# Remodelling an Antibody Interface on a DUF1801 Domain Protein

## The two sequences

The target was a DUF1801 domain-containing protein from an Actinomycetes bacterium, and the binder was an antibody Fv.

Target: MDDYLAKVDPAGASTVRAMFATITEAHPELRPVIAWNQPMLRREDDYVFGVSVQTRHILLAPWGGRALEAATPLLDGYKVNIKTVQVPLDWDVDRSILLAMVENRLAELDEDVA

Starting binder, heavy then light chain: VH: EVQLVQSGAEVKKPGASVKVSCKASGYEFYDEIVYWVRQAPGQGLEWIGEIETVFFASNFNEKFKSRATLTVDTSTSTAYLELSSLRSEDTAVYYCARGISFKYWGQGTLVTVSS VL: DIQMTQSPSSLSASVGDRVTITCKASQNINKYVAWFQQKPGKAPKGLIRSASRLLSGVPSRFSGSGSGTDFTLTISSLQPEDFATYYCQQNYGNGWTFGQGTKVEIK

The two are predicted to dock like this:
């Protein structure tokens, strides 16, 4: 984690730390890791949430089929891609957006689906 | 029902390349990781690598990193493994796997490399 | 790289026996071990993840335990359909590593 964040824009690094702190405060079972050279949150061996720090923005990447859609009512004014949401490097972290994504993924994982 | 259907068996000469496909259908479509594993005749399981479909990043067993490529065509829900510079020791059954808790496996693709 | 070593390589047992298979990691991997069953000519099937969590649809006679470096798969009462090769697998580190497998044969 620290090695990754040392190599990105300092504002982006600060924002990623704030996002992960916000999420892990609410869901302390989530474990921060680096996977595919990206910051990720895992529950056990399942991936829940990830980010990618780009040159001019951060991509939020909720995992699962429902988490991004569940957050859609909160995403007015954001650039939304198929599986990601773009936020500024110095984003004022929105707890409601993060928890909508994470909690929907956790609910998906808790269903005994297939 | 989630199903992973792999392409058919391949026979290749040393030095050639092979491209194995893995088509997903059903609920599995929401899972972001495709895993690739192989099993040589009479041998155990060997992890080749994995690709995630959010950023399309791959992670490889170092043994394969220089020769393996993983891709996904999201429009057809099909993952691909390409392995180049084939050698006789690459003869194996190649599996794809997906799903929460590694639940779904393809039927396997036999790749035979012989001169 | 994290090595996973299974014991025994093979065993013979009777229907109804308690079967125990062990797996040792070359470093502390917390609880991030899965167990798989594979029958001849078939793809592997997941049994257990996170050392002790039984996957959906897996019979309750299967159980897993352990943390750190030492892990165990137990079949409490072996059934004819449990006749297979079993693999442990770590997913703590960078990528997967499988144990070499344990073949369970009926006496």
């Amino acid at each position: 984690m620290d090695d990754y964040l040392a190599k990105v824009d300092p504002a982006g690094a600060s924002t990623v730390r704030a996002m992960f702190a916000t999420i892990t405060e609410a869901h302390p079972e989530l474990r921060p890791v680096i996977a595919w050279n990206q910051p990720m949150l895992r529950r056990e061996d399942d991936y829940v949430f990830g980010v990618s720090v780009q040159t001019r923005h951060i991509l939020l990447a909720p995992w699962g089929g429902r988490a991004l859609e569940a957050a859609t009512p909160l995403l007015d004014g954001y650039k939304v891609n198929i599986k990601t949401v773009q936020v500024p490097l110095d984003w004022d972290v929105d707890r409601s957006i993060l928890l909508a994504m994470v909690e929907n993924r956790l609910a998906e994982l808790d269903e005994d689906v297939a | 029902e989630v199903q992973l259907v792999q392409s058919g068996a391949e026979v290749k000469k040393p030095g050639a390349s092979v491209k194995v496909s893995c088509k997903a259908s059903g609920y599995e479509f929401y899972d972001e990781i495709v895993y690739w594993v192989r099993q040589a005749p009479g041998q155990g399981l060997e992890w080749i690598g994995e690709i995630e479909t959010v950023f399309f990043a791959s992670n490889f067993n170092e043994k394969f990193k220089s020769r393996a490529t993983l891709t996904v065509d999201t429009s057809t829900s099909t993952a691909y493994l390409e392995l180049s510079s084939l050698r006789s020791e690459d003869t194996a059954v190649y599996y794809c796997a997906r799903g929460i808790s590694f639940k779904y496996w393809g039927q396997g693709t036999l790749v035979t490399v012989s001169s | 790289d994290i090595q996973m070593t299974q014991s025994p390589s093979s065993l013979s047992a009777s229907v109804g026996d308690r079967v125990t298979i062990t797996c040792k990691a070359s470093q502390n991997i917390n609880k991030y071990v899965a167990w798989f069953q594979q029958k001849p000519g078939k793809a592997p099937k997941g049994l257990i993840r996170s050392a002790s969590r039984l996957l959906s649809g897996v019979p309750s006679r299967f159980s897993g335990s352990g943390s750190g470096t030492d892990f165990t798969l137990t079949i409490s009462s072996l059934q004819p359909e449990d006749f297979a090769t079993y693999y442990c697998q770590q997913n703590y580190g960078n990528g997967w590593t499988f144990g070499q497998g344990t073949k369970v044969e009926i006496k």

Binder residues carry the prefix H: or L: for their chain; residues without a prefix belong to the target. Numbering runs sequentially along each chain as shown. All structures and outcomes here were calculated from modelled interfaces; none was measured in an experiment.

## The site and the starting contacts

The site combined a nonpolar strand surface, including Trp36, Met40, Tyr47, Leu59, Ala61 and Trp63, with a charged rim. In the starting model, H:Phe55 lay against Val51, Ser52, Leu59 and Ala61, while H:Ile33 touched Trp36, Tyr47 and Trp63. H:Glu32 formed a salt bridge with Lys83. The light chain faced Glu44, Asp45 and Asp46, with Arg31 and Arg43 nearby.

## The H1 loop and the light-chain edge

Step 1 combined tyrosine H:30 to asparagine with asparagine L:30 to glutamate. With this pair, the binder was predicted to hold the target more firmly, and both substitutions entered the current lead. H:Tyr30 had only grazed Gly64, Gly65 and Glu108; the backbone of H:Asn30 hydrogen-bonded to Arg105. L:Glu30 gained a salt bridge with Arg31, a plausible benefit of opposite charges, although L:Lys31 lost its own with Glu44. The two contributions could not be separated.

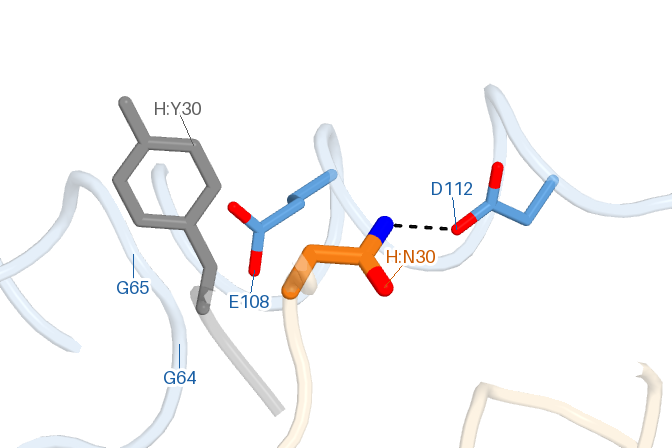
Tyrosine H:30 to asparagine near Gly64, Gly65, Glu108 and Asp112, with the old side chain gray, the new one orange and the target blue. Each close-up shows one of several predicted models, with close polar atoms joined by dashes; the description keeps to bonds found in a majority of the models.

Step 2 changed glutamate H:32 to lysine. It seems from the model that this variant would bind the target less strongly than the current lead, so glutamate stayed. H:Glu32 had touched Trp63, hydrogen-bonded to the backbone of Gly64 and paired with Lys83. Lysine kept the first two contacts but lost the salt bridge, probably because it set one positive charge against another.

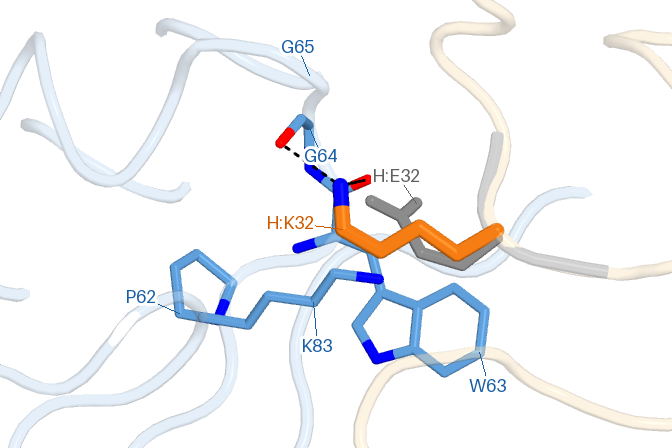
Glutamate H:32 to lysine, with Pro62, Trp63, Gly64, Gly65 and Lys83.

Step 3 joined asparagine H:30 to threonine with tyrosine L:32 to leucine. Under these substitutions, the interface was expected to become neither stronger nor weaker, and the lead was unchanged. The backbone bond at H:30 moved from Arg105 to Lys83. L:Leu32 kept Glu44 and Asp45 but gave up Arg31, Arg42 and a hydrogen bond to the backbone of Glu44. H:Glu32 lost its contacts, yet H:Asp31 formed a salt bridge with Lys83; that exchange of one acid for another may have helped to balance the result.

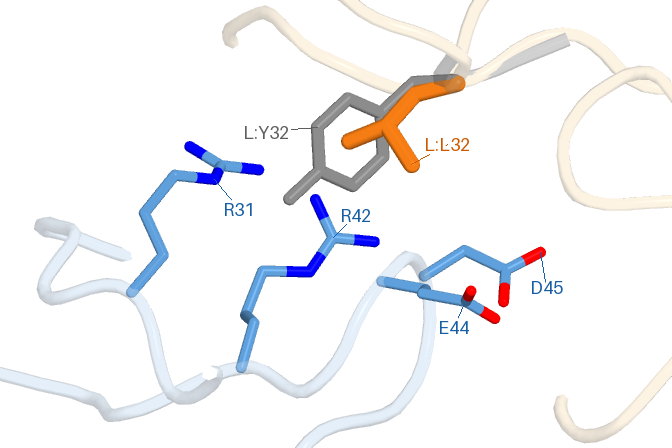
Tyrosine L:32 to leucine beside Arg31, Arg42, Glu44 and Asp45.

## The heavy-chain loops around the tryptophans

Step 4 made three substitutions: glutamate H:32 to asparagine, glutamate H:50 to phenylalanine and glutamate H:52 to tryptophan. For this binder, the trio was predicted to hinder binding severely, and none was kept. Before the change, H:Glu50 touched Trp36, H:Glu52 touched Trp36 and Trp63, and H:Glu32 paired with Lys83. The new side chains could not be placed reliably, so their contacts are unknown. Loss of the acid facing Lys83 may have contributed, but the three effects remain entangled.

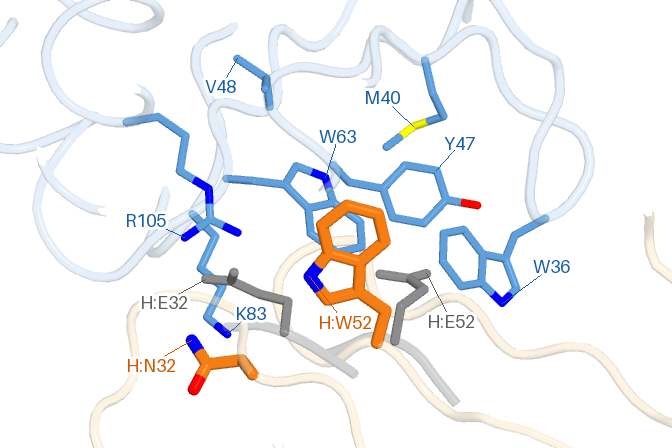
Glutamate H:52 to tryptophan and glutamate H:32 to asparagine, laid onto the earlier design's pose, with Trp36, Met40, Tyr47, Val48, Trp63, Lys83 and Arg105.

Step 5 combined asparagine H:30 to lysine, threonine H:53 to aspartate and isoleucine H:100 to lysine. Computed ranking placed the triple variant far below the current lead, which stood. H:Lys30 rested on Gly65 without the former backbone bond to Arg105. H:Asp53 replaced a hydrogen bond to Lys83 with a salt bridge. H:Lys100 still touched Leu109 and Asp112 and reached Asp46, but its charge probably suited Leu109 less well than isoleucine did. H:Glu32 also lost its contacts, and no single change could be blamed.

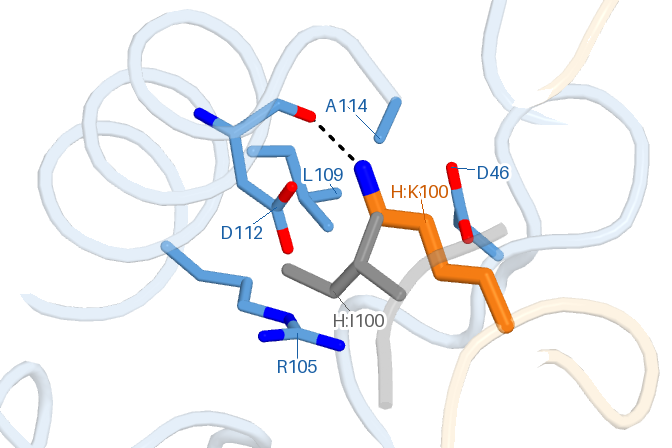
Isoleucine H:100 to lysine near Asp46, Arg105, Leu109, Asp112 and Ala114.

Step 6 paired asparagine H:30 to glutamine with aspartate H:31 to asparagine. Relative to the current lead, this pair was predicted to make a poorer binder, and neither was adopted. H:Gln30 touched Gly65 instead of forming the backbone bond to Arg105. H:Asn31, formerly an aspartate just grazing Arg105, now touched Trp63 and bonded to the backbones of Pro62 and Gly64. H:Glu32 lost its salt bridge with Lys83, and the neutral H:Asn31 could not replace it as H:Asp31 had in step 3; this may explain the decline despite new contacts elsewhere.

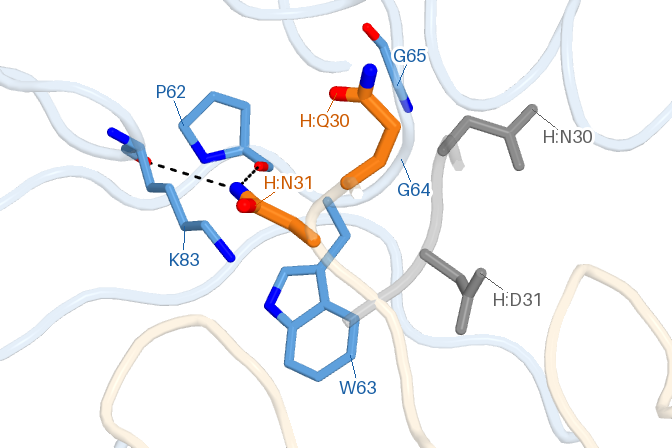
Asparagine H:30 to glutamine and aspartate H:31 to asparagine, with the old binder laid onto the new pose, beside Pro62, Trp63, Gly64, Gly65 and Lys83.

## The strand surface and its flanks

Step 7 brought together glutamate H:32 to aspartate, alanine H:57 to leucine and tyrosine L:32 to leucine. With all three, the binder was predicted to hold the target more firmly, and they became part of the current lead. H:Asp32 preserved the contacts with Trp63, Gly64 and Lys83. H:Leu57 extended alanine's contact with Trp36 to Gln38, and H:Phe55 gained Met40. L:Leu32 again kept only Glu44 and Asp45. The larger nonpolar surface at H:57 was a likely contributor, though the combination did not isolate it.

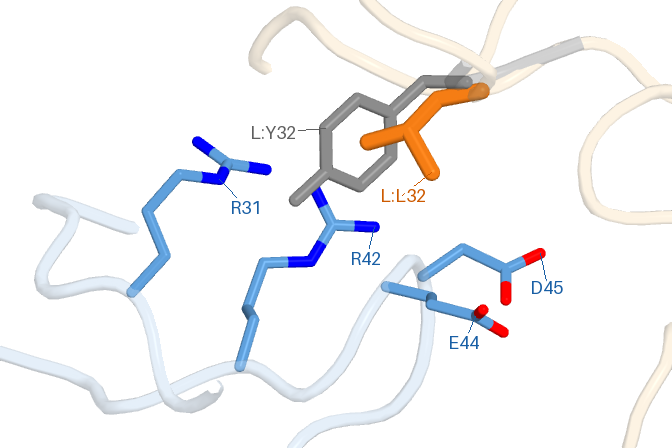
Tyrosine L:32 to leucine in the triple variant, with Arg31, Arg42, Glu44 and Asp45.

Step 8 changed asparagine H:30 to valine. It seems that this variant would bind the target about as strongly as the current lead, so asparagine was retained. In the lead's model, H:Asn30 lay against Gly65; valine touched Glu108, and its backbone bonded to Arg105. Since a backbone bond does not require a polar side chain, the position could plausibly accept either residue.

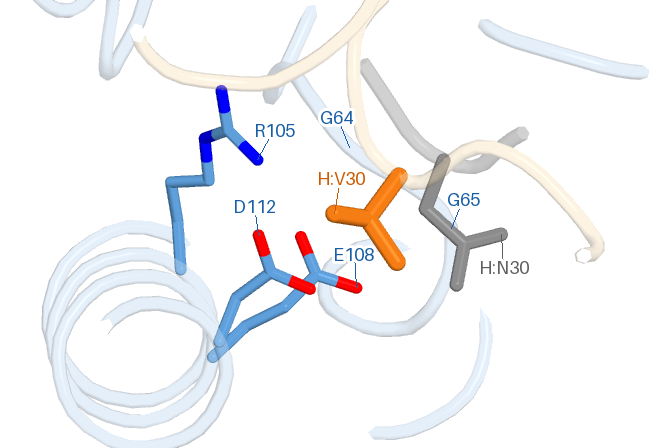
Asparagine H:30 to valine, with Gly64, Gly65, Arg105, Glu108 and Asp112.

Step 9 changed glutamate H:52 to glutamine. Under this substitution, the interface was expected to become stronger, and glutamine joined the current lead. Both side chains lay against Trp36 and Trp63, while L:Arg53 newly touched Val113. The contacts alone explained little, but a neutral side chain of similar size may have suited the two aromatic rings better than a charged one.

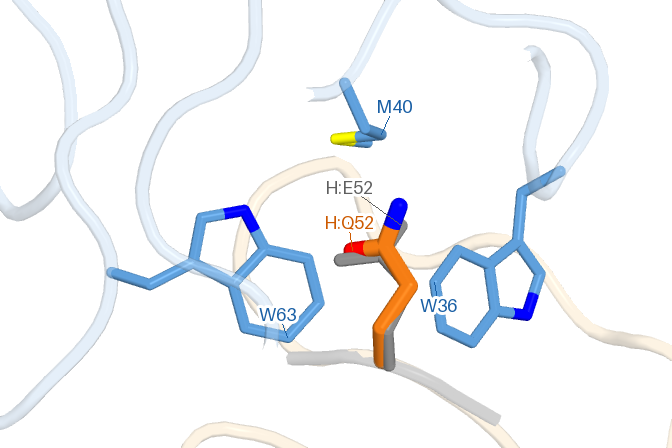
Glutamate H:52 to glutamine beside Trp36, Met40 and Trp63.

## The nonpolar centre

Step 10 combined isoleucine H:33 to leucine, serine H:101 to glycine and phenylalanine H:102 to leucine. For this binder, the set was predicted to be binding-neutral, and the lead stayed as it was. H:Leu33 touched the same Trp36, Tyr47 and Trp63 as isoleucine, consistent with their similar size and nonpolar character. Positions H:101 and H:102 had no lasting target contact before or after.

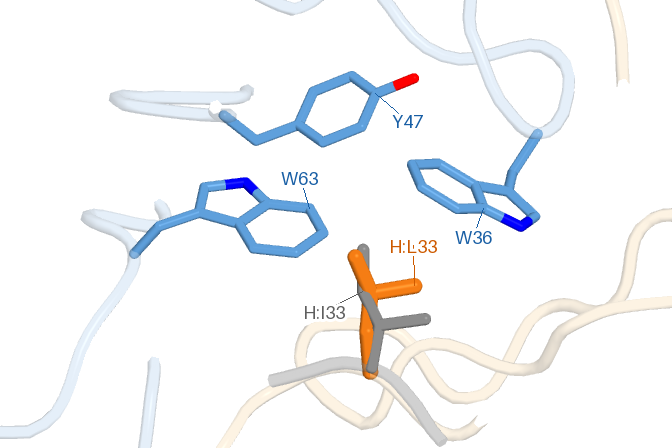
Isoleucine H:33 to leucine against Trp36, Tyr47 and Trp63.

Step 11 joined isoleucine H:33 to phenylalanine with glutamine H:52 to tyrosine. Computed ranking placed the pair far below the current lead, and both were left out. H:Phe33 lost Tyr47. H:Tyr52 kept both tryptophans, reached Met40 and hydrogen-bonded to Trp63, yet H:Val54 lost Ala61 and Trp63, and H:Phe55 lost Met40. Two bulky rings may have crowded their neighbors away, though the shares of each remained unknown.

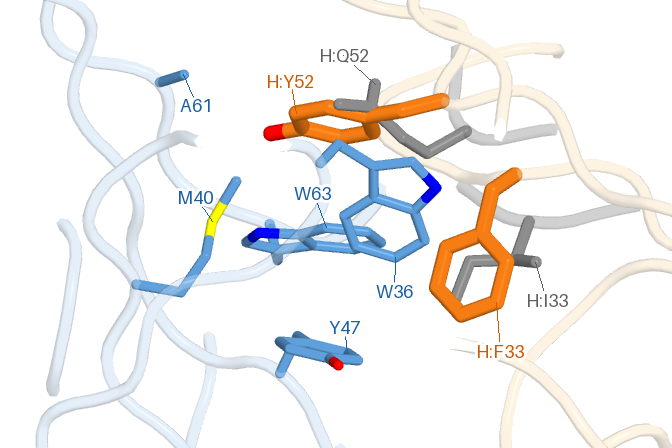
Glutamine H:52 to tyrosine and isoleucine H:33 to phenylalanine, with Trp36, Met40, Tyr47, Ala61 and Trp63.

Step 12 combined phenylalanine H:55 to alanine, leucine H:57 to phenylalanine and serine L:56 to glycine. Relative to the current lead, the triple variant was predicted to be a much poorer binder, and nothing was carried forward. H:Phe55 had covered Gln38, Met40, Val51, Ser52, Leu59, Ala61 and Thr84; alanine touched none of them. H:Phe57 kept Trp36 but lost Gln38 and a backbone bond to Trp36. L:Ser56 had only grazed Val113 and Ala114. The lost nonpolar bulk at H:55 was the likeliest cause, though not an isolated one.

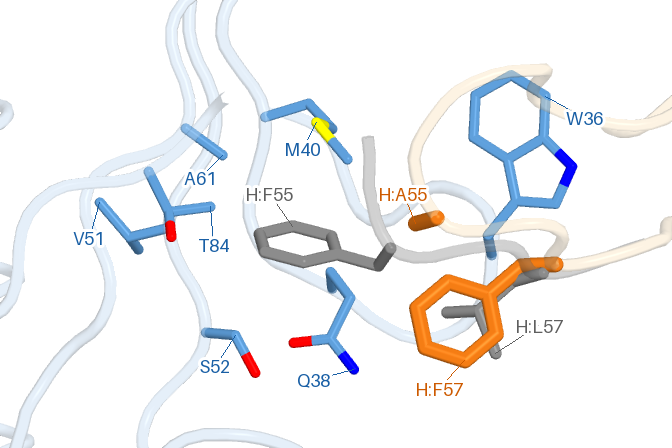
Phenylalanine H:55 to alanine and leucine H:57 to phenylalanine, with Trp36, Gln38, Met40, Val51, Ser52, Ala61 and Thr84.

## The charged rim and the helix side

Step 13 changed aspartate H:32 to tyrosine. With tyrosine, the binder was predicted to hold the target less firmly, so aspartate remained. It had touched Trp63, bonded to the backbone of Gly64 and paired with Lys83; tyrosine made no lasting contact. H:Asp31 took over the salt bridge, but H:Asn30 lost Arg105 and Glu108, and H:Ile100 lost Leu109. An uncharged tyrosine could not pair with Lys83, which probably contributed.

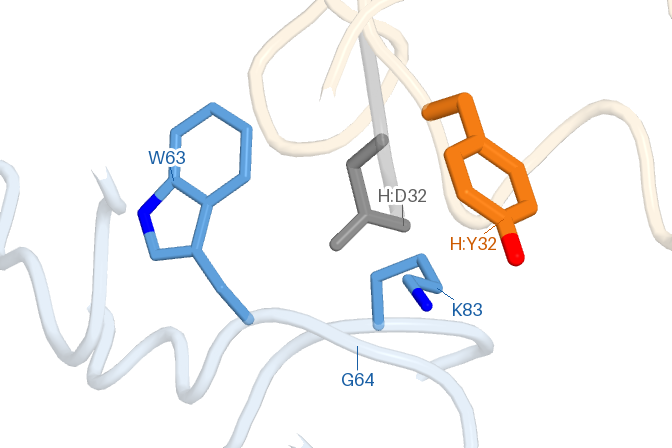
Aspartate H:32 to tyrosine, with Trp63, Gly64 and Lys83.

Step 14 changed asparagine L:91 to tyrosine. It seems from the model that this variant would bind the target less strongly than the current lead, and asparagine was kept. Tyrosine preserved the hydrogen bond and packing with Asp45 but lost the backbone bond to Arg42. L:Leu32 and L:Ser50 both lost Glu44, perhaps because the larger side chain disturbed the light chain's fit.

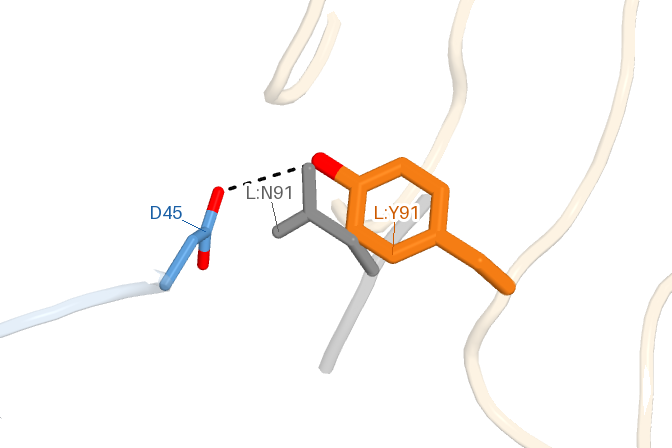
Asparagine L:91 to tyrosine beside Asp45.

Step 15 paired phenylalanine H:29 to proline with isoleucine H:100 to proline. Under these substitutions, the interface was expected to become neither stronger nor weaker, and the lead was unchanged. H:Phe29 had barely met Gly65, and proline met nothing. H:Pro100 kept Asp112 but lost Leu109. L:Glu30 regained a salt bridge with Arg31 while L:Arg53 lost Val113; such small exchanges may have offset one another.

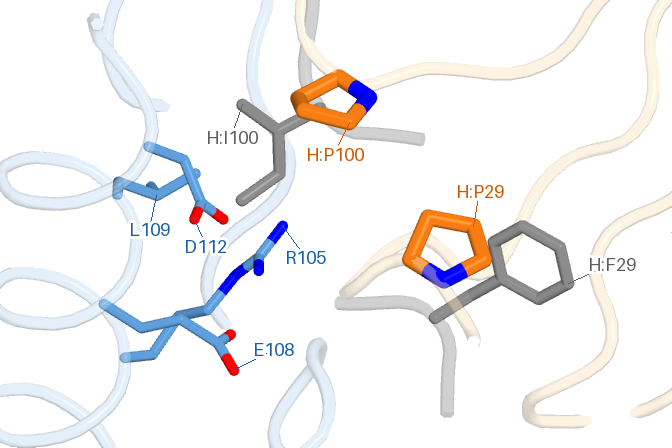
Isoleucine H:100 to proline and phenylalanine H:29 to proline, with Arg105, Glu108, Leu109 and Asp112.

## The final interface

The best design was the lead from step 9, predicted to be a far stronger binder than the start. It carried H:Asn30, H:Asp32, H:Gln52, H:Leu57, L:Glu30 and L:Leu32.

Final binder, heavy then light chain: VH: EVQLVQSGAEVKKPGASVKVSCKASGYEFNDDIVYWVRQAPGQGLEWIGEIQTVFFLSNFNEKFKSRATLTVDTSTSTAYLELSSLRSEDTAVYYCARGISFKYWGQGTLVTVSS VL: DIQMTQSPSSLSASVGDRVTITCKASQNIEKLVAWFQQKPGKAPKGLIRSASRLLSGVPSRFSGSGSGTDFTLTISSLQPEDFATYYCQQNYGNGWTFGQGTKVEIK

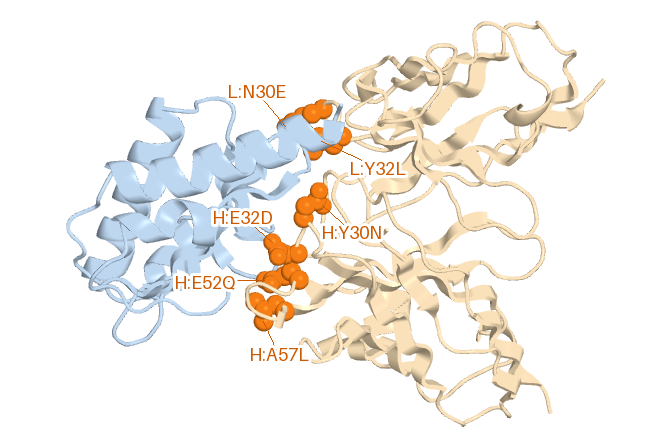
The final complex, with the target pale blue, the binder pale orange and the side chains that differ from the start shown as orange spheres.

## What this target wants from a binder

The predictions favored a nonpolar heavy-chain centre. H:55 appeared to need a large aromatic side chain across the strands, and H:57 a leucine beside Trp36 and Gln38, although both were tested only in combinations. At H:33, isoleucine and leucine looked interchangeable, while phenylalanine appeared only in a much weaker pair. At H:52, neutral glutamine was favored over glutamate; the bulkier tryptophan and tyrosine occurred only in poor combinations.

Near Lys83, H:32 called for an acid: lysine and tyrosine each weakened the predicted interface on their own. H:30 was more tolerant, with asparagine and valine level. At H:100, proline was tolerated alongside another change, whereas lysine appeared in a much weaker triple and is best avoided.

On the light chain, the predictions favored a compact asparagine at L:91 over tyrosine. Leucine sufficed at L:32, and glutamate at L:30 could pair with Arg31, though its separate value was never isolated. In short, the models favored filling the strand surface with nonpolar side chains, placing an acid opposite Lys83, and avoiding excess bulk around the tryptophans.